# Shaping a minibinder around a leucine-bearing loop

A leucine projects from a loop of the target, an FeS cluster biogenesis domain-containing protein from Enterococcus, and side chains of a 73-residue, three-helix minibinder gather around it. Neighboring loops and a helix supply most of the remaining site. All structures and binding outcomes here are computed predictions, and none comes from an experiment.

Target sequence: MYLEIADELKPRFEDYLKDSVVVLDLDDGVGKYTKVGFCSLDISFRFLVLRKDQDRSDYQAPLESNVGELFVKEHSVIHLDEKMKLEFDAPRGLTKLKGTSGLIDGNVQIIDLREQ

Starting binder sequence: SIYARLAKKYAKRIAELLREIARLLGDEKNLPKMQRRYARRFKAVEGDPEKRVEEMREIVEYLEYKKEKHKQQ

The two are predicted to dock like this:
Amino acid sequence: MYLEIADELKPRFEDYLKDSVVVLDLDDGVGKYTKVGFCSLDISFRFLVLRKDQDRSDYQAPLESNVGELFVKEHSVIHLDEKMKLEFDAPRGLTKLKGTSGLIDGNVQIIDLREQ
Amino acid sequence: SIYARLAKKYAKRIAELLREIARLLGDEKNLPKMQRRYARRFKAVEGDPEKRVEEMREIVEYLEYKKEKHKQQ
């Protein structure tokens, strides 16, 4: 499973990975970092920036990329593809996750949780 | 074919699970969005009937897991 991060986004991820762990989170109402009271049928993806000493026990599956190793929840793998791209839609200010099955998530957030 | 019958069976089960989870969570408004998400995924592999059935089965397993987790809440 591989993620190609677009050139516009690479410096951000490269900076985070210098001293932190980055995980791709499926926000589906299950897991440690899910929002309190989140009760939704919907799913969305987020990148979480974590300190190396933060709990990431839910994120054990590797996700290789052109900026280094990231991690994912094993439960989320069925919603992902073997080859994926993270693209930036500059006119709209949106970060989009795409795969071989098409658009996976049209508005992916990057959330810094290192101060928690 | 066997794969066509299995795909029909799994599609029915996915629709059922989505409705059950939507009722459990009180979130029926998101039902059409999730149905479209899975329909797009299965359309992307329609040229490979065995792979489509395999992905449908894995989605059933995911949805059964999600239903079980929310029943315990």

Each mutant is made from the baseline, meaning the best design so far, and compared with it. Replacements are always in the binder and carry forward only when they improve predicted binding.

## The second helix and the flanks of the site

Binder R37, in helix 2, rests against target I43 and hydrogen-bonds to the backbone of target I43 and I104. Is the R37I mutant an improvement over the baseline?

No, it is predicted to be a step backward, and no reliable bound arrangement emerges. Isoleucine is shorter and its side chain cannot donate hydrogen bonds, so the lost backbone links probably matter.

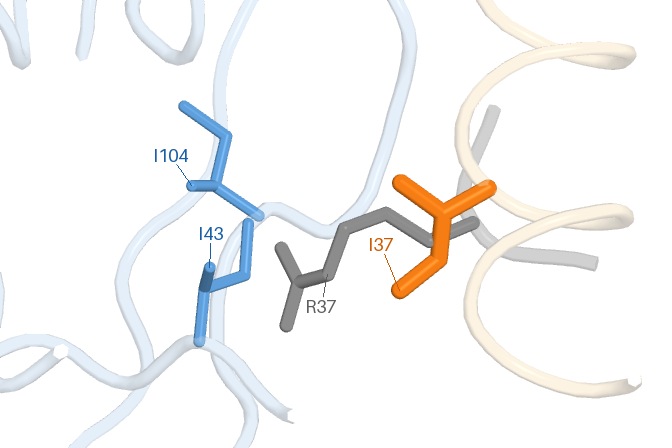
R37I near target I43 and I104, with the old side chain gray, the new one orange and target residues blue. Dashes in these pictures mark polar contacts in a single prediction; the description keeps to bonds found in a majority of the models.

Binder N30 lies against target D42, while E55, in helix 3, only grazes target I78. Would N30K with E55L hurt the binder's grip?

Yes, predicted binding weakens greatly. The mutant's placement is uncertain, so contacts cannot show which replacement is responsible.

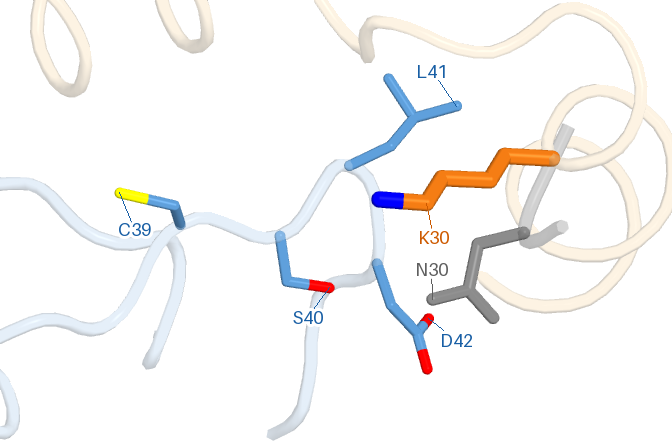
N30K, overlaid on the earlier design's pose, near target C39 through D42.

Binder L18, in helix 1, brushes target L41, the projecting leucine, and binder K33 forms a salt bridge with target D42. Is L18K with K33L a neutral change?

No, it is computed to be highly detrimental, with no dependable pose. Removing the salt bridge could be costly, as could putting a charge beside the leucine, but the two effects are not separated.

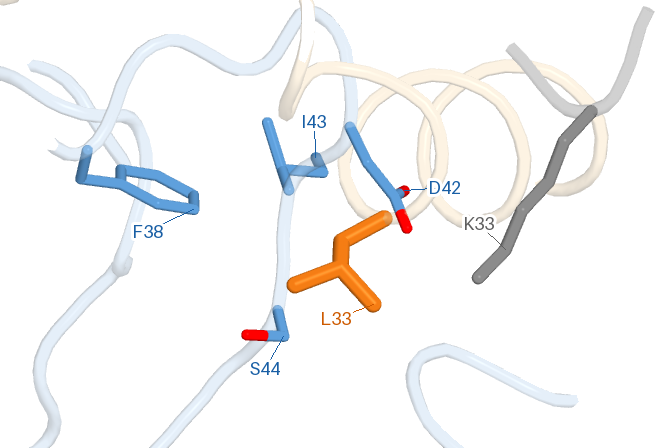
K33L, overlaid on the earlier design's pose, near target F38, D42 and I43.

Binder Y38, in helix 2, presses against target H79 and hydrogen-bonds to it. Does Y38Q bring about stronger binding?

No, modelled binding weakens sharply, and the pose becomes uncertain. Glutamine can also form hydrogen bonds, which suggests that tyrosine's reach and broad ring are what suit this histidine.

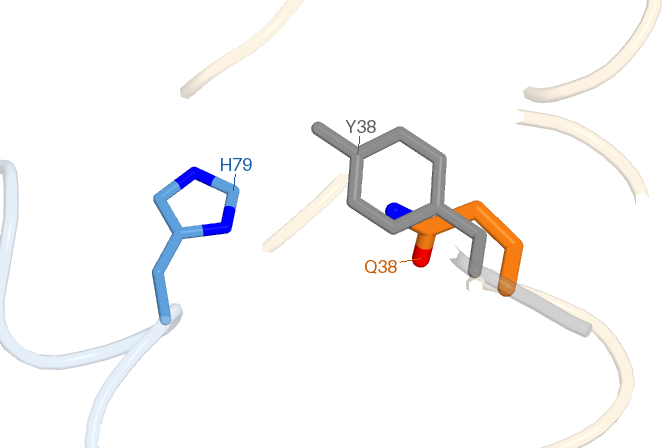
Y38Q beside target H79.

Binder A44 touches target S101, and across the site binder K69 touches target V30. Does A44K with K69M improve on the baseline?

No, it is predicted to be on par. Both new side chains keep the old partners, so these positions seem tolerant. Binder H70 and Q73 add hydrogen bonds to the backbone of target D28 and G29, without evident benefit.

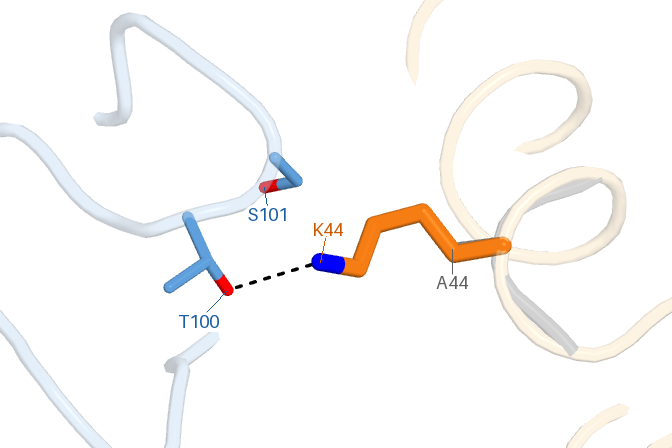
A44K near target T100 and S101, with the old binder overlaid on the new pose.

## Around the leucine loop

Binder D27, in the loop after helix 1, hydrogen-bonds to target S40 and the backbone of target L41, whose surface it also touches. Binder K33 pairs with target D42. Would D27H with K33R loosen the binder's hold?

Yes, binding is expected to weaken, and the mutant cannot be placed reliably. Arginine preserves the positive charge, making the loss of aspartate's compact hydrogen-bond acceptor the likelier cause, though neither replacement is tested alone.

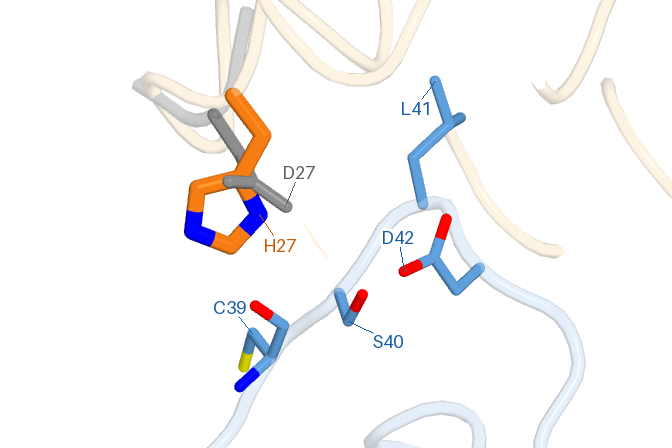
D27H beside target C39 through D42.

Binder L25, in helix 1, sits against target C39 and S40. Is L25M neutral as far as binding goes?

Yes, it is predicted to be neutral. Methionine covers the same residues, and binder K66 picks up contact with target D28. Either nonpolar side chain apparently serves here.

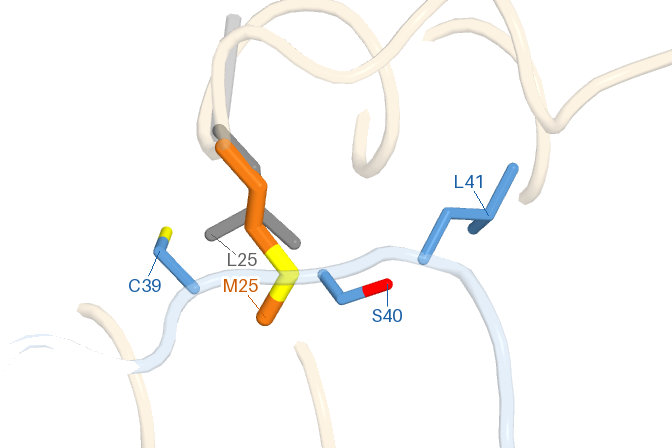
L25M beside target C39, S40 and L41.

Binder N30 meets target D42, and binder A44 meets target S101. Does N30K with A44N strengthen binding?

No, computed binding roughly matches the baseline. K30 touches target L41 and forms a salt bridge with target D42, and binder Y62 and H70 gain contacts. However, N44 scarcely reaches target S101, and binder R41 stops leaning on target H79, so gains and losses may cancel. Tolerance of N30K here casts suspicion on E55L in the earlier pair.

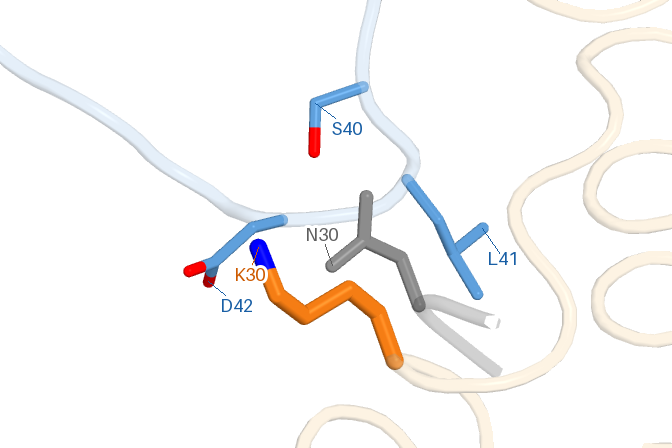
N30K beside target S40, L41 and D42.

## The third helix and the neighboring contacts

Binder E50, in helix 3, has no lasting contact with the target. Is E50K an improvement?

No, the prediction puts it level with the baseline. Lysine finds no steady partner either, so the charge reversal is probably too remote to matter.

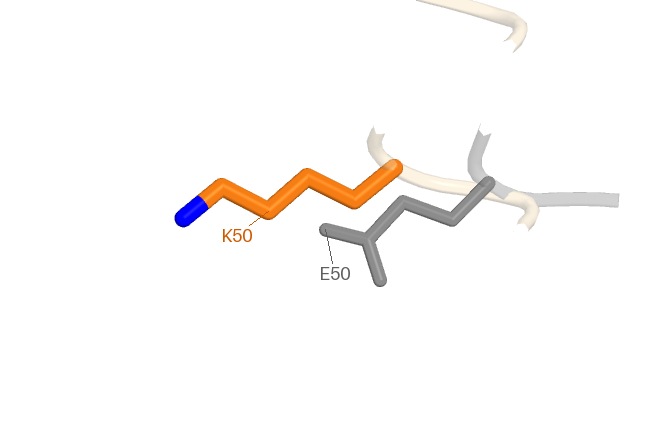
E50K, with no target residue close enough to draw.

Binder R41 forms a salt bridge with target D81, touches target H79, and hydrogen-bonds to target S101 and the backbone of target I78 and L80. Binder Y62 lies against target L26 and H79 and hydrogen-bonds to target D28. Would R41E with Y62N hurt the grip?

Yes, predicted binding is far weaker, with no trustworthy pose. Glutamate may repel target D81, while asparagine lacks the ring that spans target L26 and H79. Either loss could dominate.

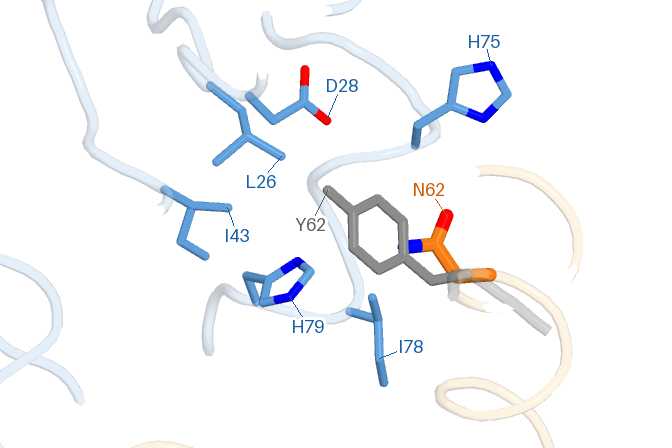
Y62N, overlaid on the earlier design's pose, near target L26, D28 and H79.

Binder L18 lightly touches target L41, and binder D27 hydrogen-bonds to target S40 and the L41 backbone. Is L18V with D27A a neutral change?

No, it is modelled as severely detrimental, and the bound position is unresolved. Alanine cannot make aspartate's side-chain hydrogen bonds, a plausible cause, although the shorter valine may also disturb packing near the leucine.

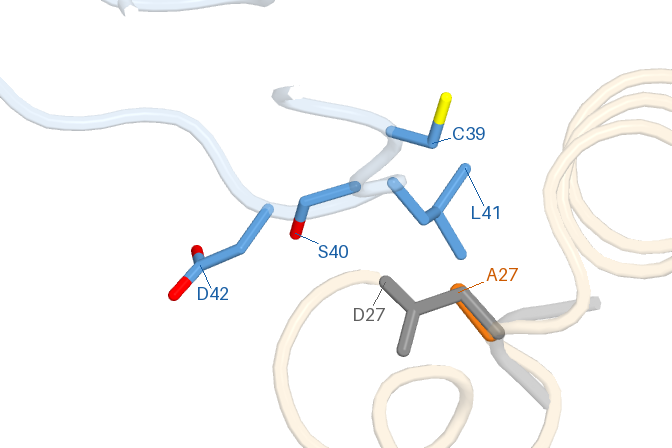
D27A, overlaid on the earlier design's pose, near target C39 through D42.

Binder L31 nestles against target L41, while binder E55 just skims target I78. Does L31I with E55R bring about stronger binding?

Yes, stronger binding is predicted, and both replacements enter the baseline. I31 keeps the leucine contact, and R55 hydrogen-bonds to target S101. Binder N30 also reaches target L41, while binder K66 loses its bond to the target S40 backbone. Arginine's length and charge may suit the area near acidic target D81, but the credit cannot be divided between the replacements.

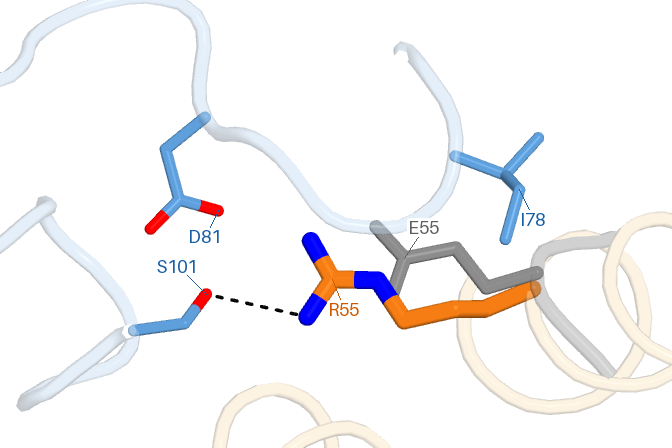
E55R near target I78, D81 and S101.

## The backbone of the target's loops

Binder D27 holds target S40 and L41, and binder K66, in helix 3, hydrogen-bonds to the backbone of target D28 and L41. Does D27T with K66E improve on the new baseline?

No, it is predicted to be a large step backward, leaving no reliable pose. Glutamate cannot replace lysine as a donor to backbone carbonyls and may be repelled by target D28. Threonine may also be a poor substitute for aspartate.

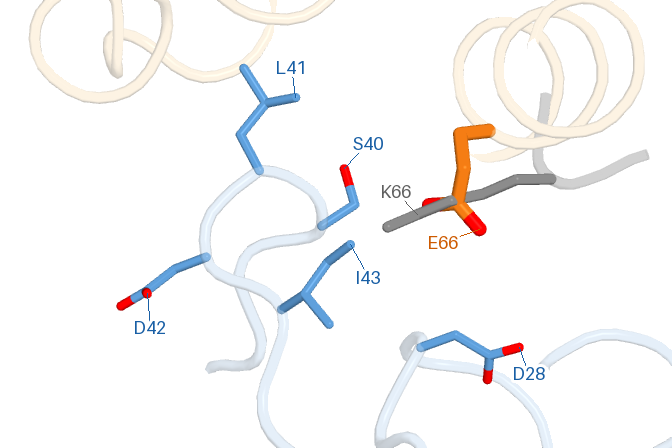
K66E near target D28 and S40 through I43.

Binder M34 lies across target L41, D42 and I43. Binder R37 forms a salt bridge with target D42 and bonds to the backbone of target I43 and I104. Would M34F with R37F weaken the hold?

Yes, computed binding falls steeply. F34 keeps the same partners and F37 touches target I43 and H79, but arginine's polar links vanish. Binder I31 and K33 also lose packing against target L41 and D42, respectively. As with R37I, nonpolar contact seems unable to replace arginine, though the rigid F34 may share the blame.

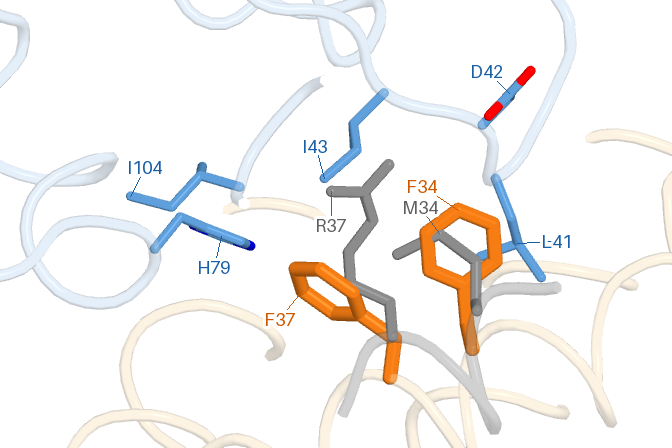
M34F and R37F near target L41, D42, I43, H79 and I104.

Binder K66 links the backbones of two target loops, at D28 and L41. Is K66Y a neutral change?

No, it is expected to be detrimental. Tyrosine contacts target D28 and I43 and bonds to the target S40 backbone, but gives up both of lysine's bonds. Binder R37 loses contacts with target I43 and I104, and binder Y38 loses its bond to target H79, suggesting that the ring unsettles the wider interface.

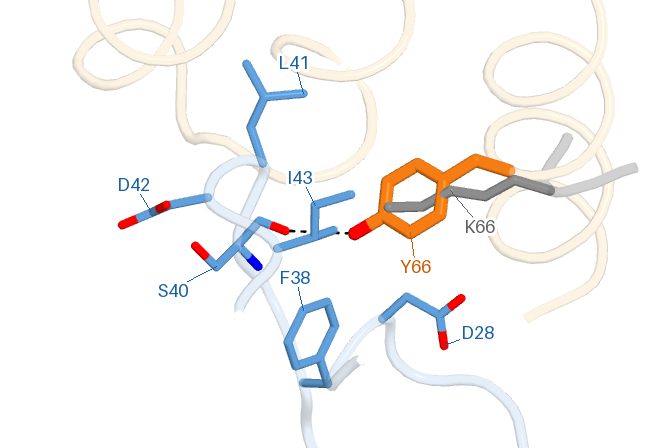
K66Y near target D28, S40, L41 and I43.

The baseline still has K66 bonded to the backbone of target D28 and L41. Does K66R produce stronger binding?

Yes, predicted binding is much stronger, and K66R joins the baseline. Arginine bonds to the backbone of target D28, S40 and L41 and rests against D28. Nearby, binder Y65, H70 and Q73 gain contacts along target D28 to V30, though some others lapse, including binder R37's bond to target I104. Arginine's broad, positive tip probably bridges these carbonyls better than lysine's amine, in a way that neither tyrosine nor glutamate can.

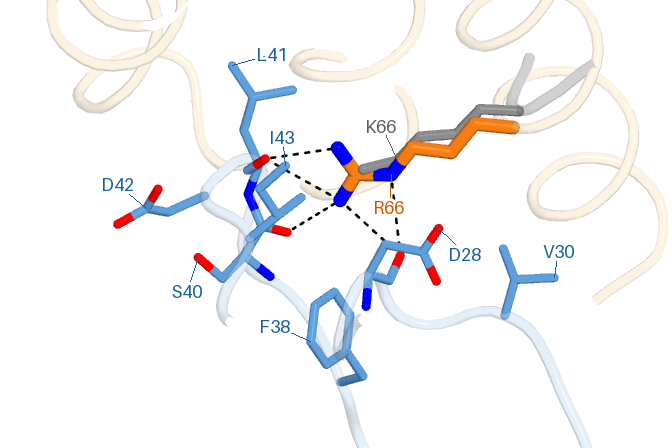
K66R near target D28, V30, S40 and L41.

Binder Q73, at the chain's end, hydrogen-bonds to the backbone of target G29. Is Q73G an improvement?

No, it is predicted to be on par, so glutamine stays. Glycine makes no steady contact, while binder R37 regains its bond to target I104. A bond from a presumably mobile terminus may be worth little.

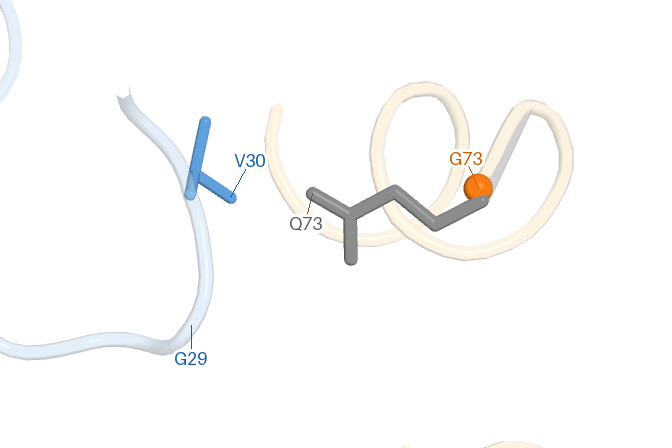
Q73G near target G29 and V30.

## The whole interface

The best design carries L31I, E55R and K66R. It has a confidently modelled interface and is predicted to bind far better than the start.

Final binder sequence: SIYARLAKKYAKRIAELLREIARLLGDEKNIPKMQRRYARRFKAVEGDPEKRVERMREIVEYLEYRKEKHKQQ

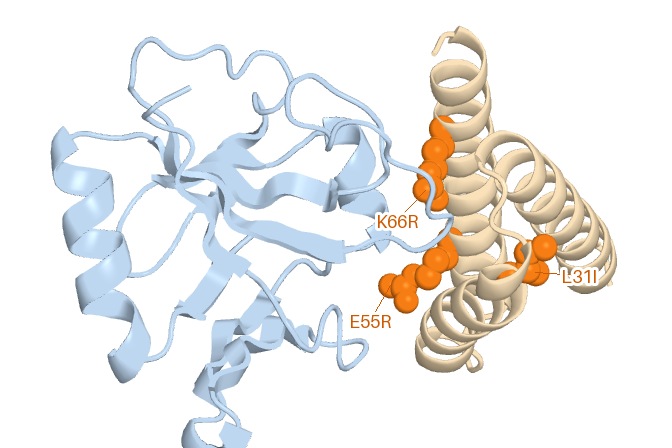
The final complex, with the target pale blue, the binder pale orange and side chains that differ from the start as orange spheres.

The predictions favor a nonpolar cradle for target L41, formed by binder L18, I21, I31 and M34, surrounded by side chains that hydrogen-bond to the target's backbone. Single replacements give the clearest preferences: arginine at binder position 66 to bridge two loops, arginine at 37 for the target I43 backbone, and tyrosine at 38 against target H79.

Paired replacements, with less certainty, favor binder D27 at the leucine loop, K33 beside target D42, R41 beside target D81, Y62 against target L26 and H79, and I31 together with R55. Binder positions 25, 30, 44, 50, 69 and 73 appear more forgiving.

The predictions disfavor trading the polar anchors for nonpolar or shorter side chains, placing acids near target D28 or D81, and putting aromatic rings at binder positions 37 or 66. Extra contacts at the rim do not by themselves ensure better predicted binding.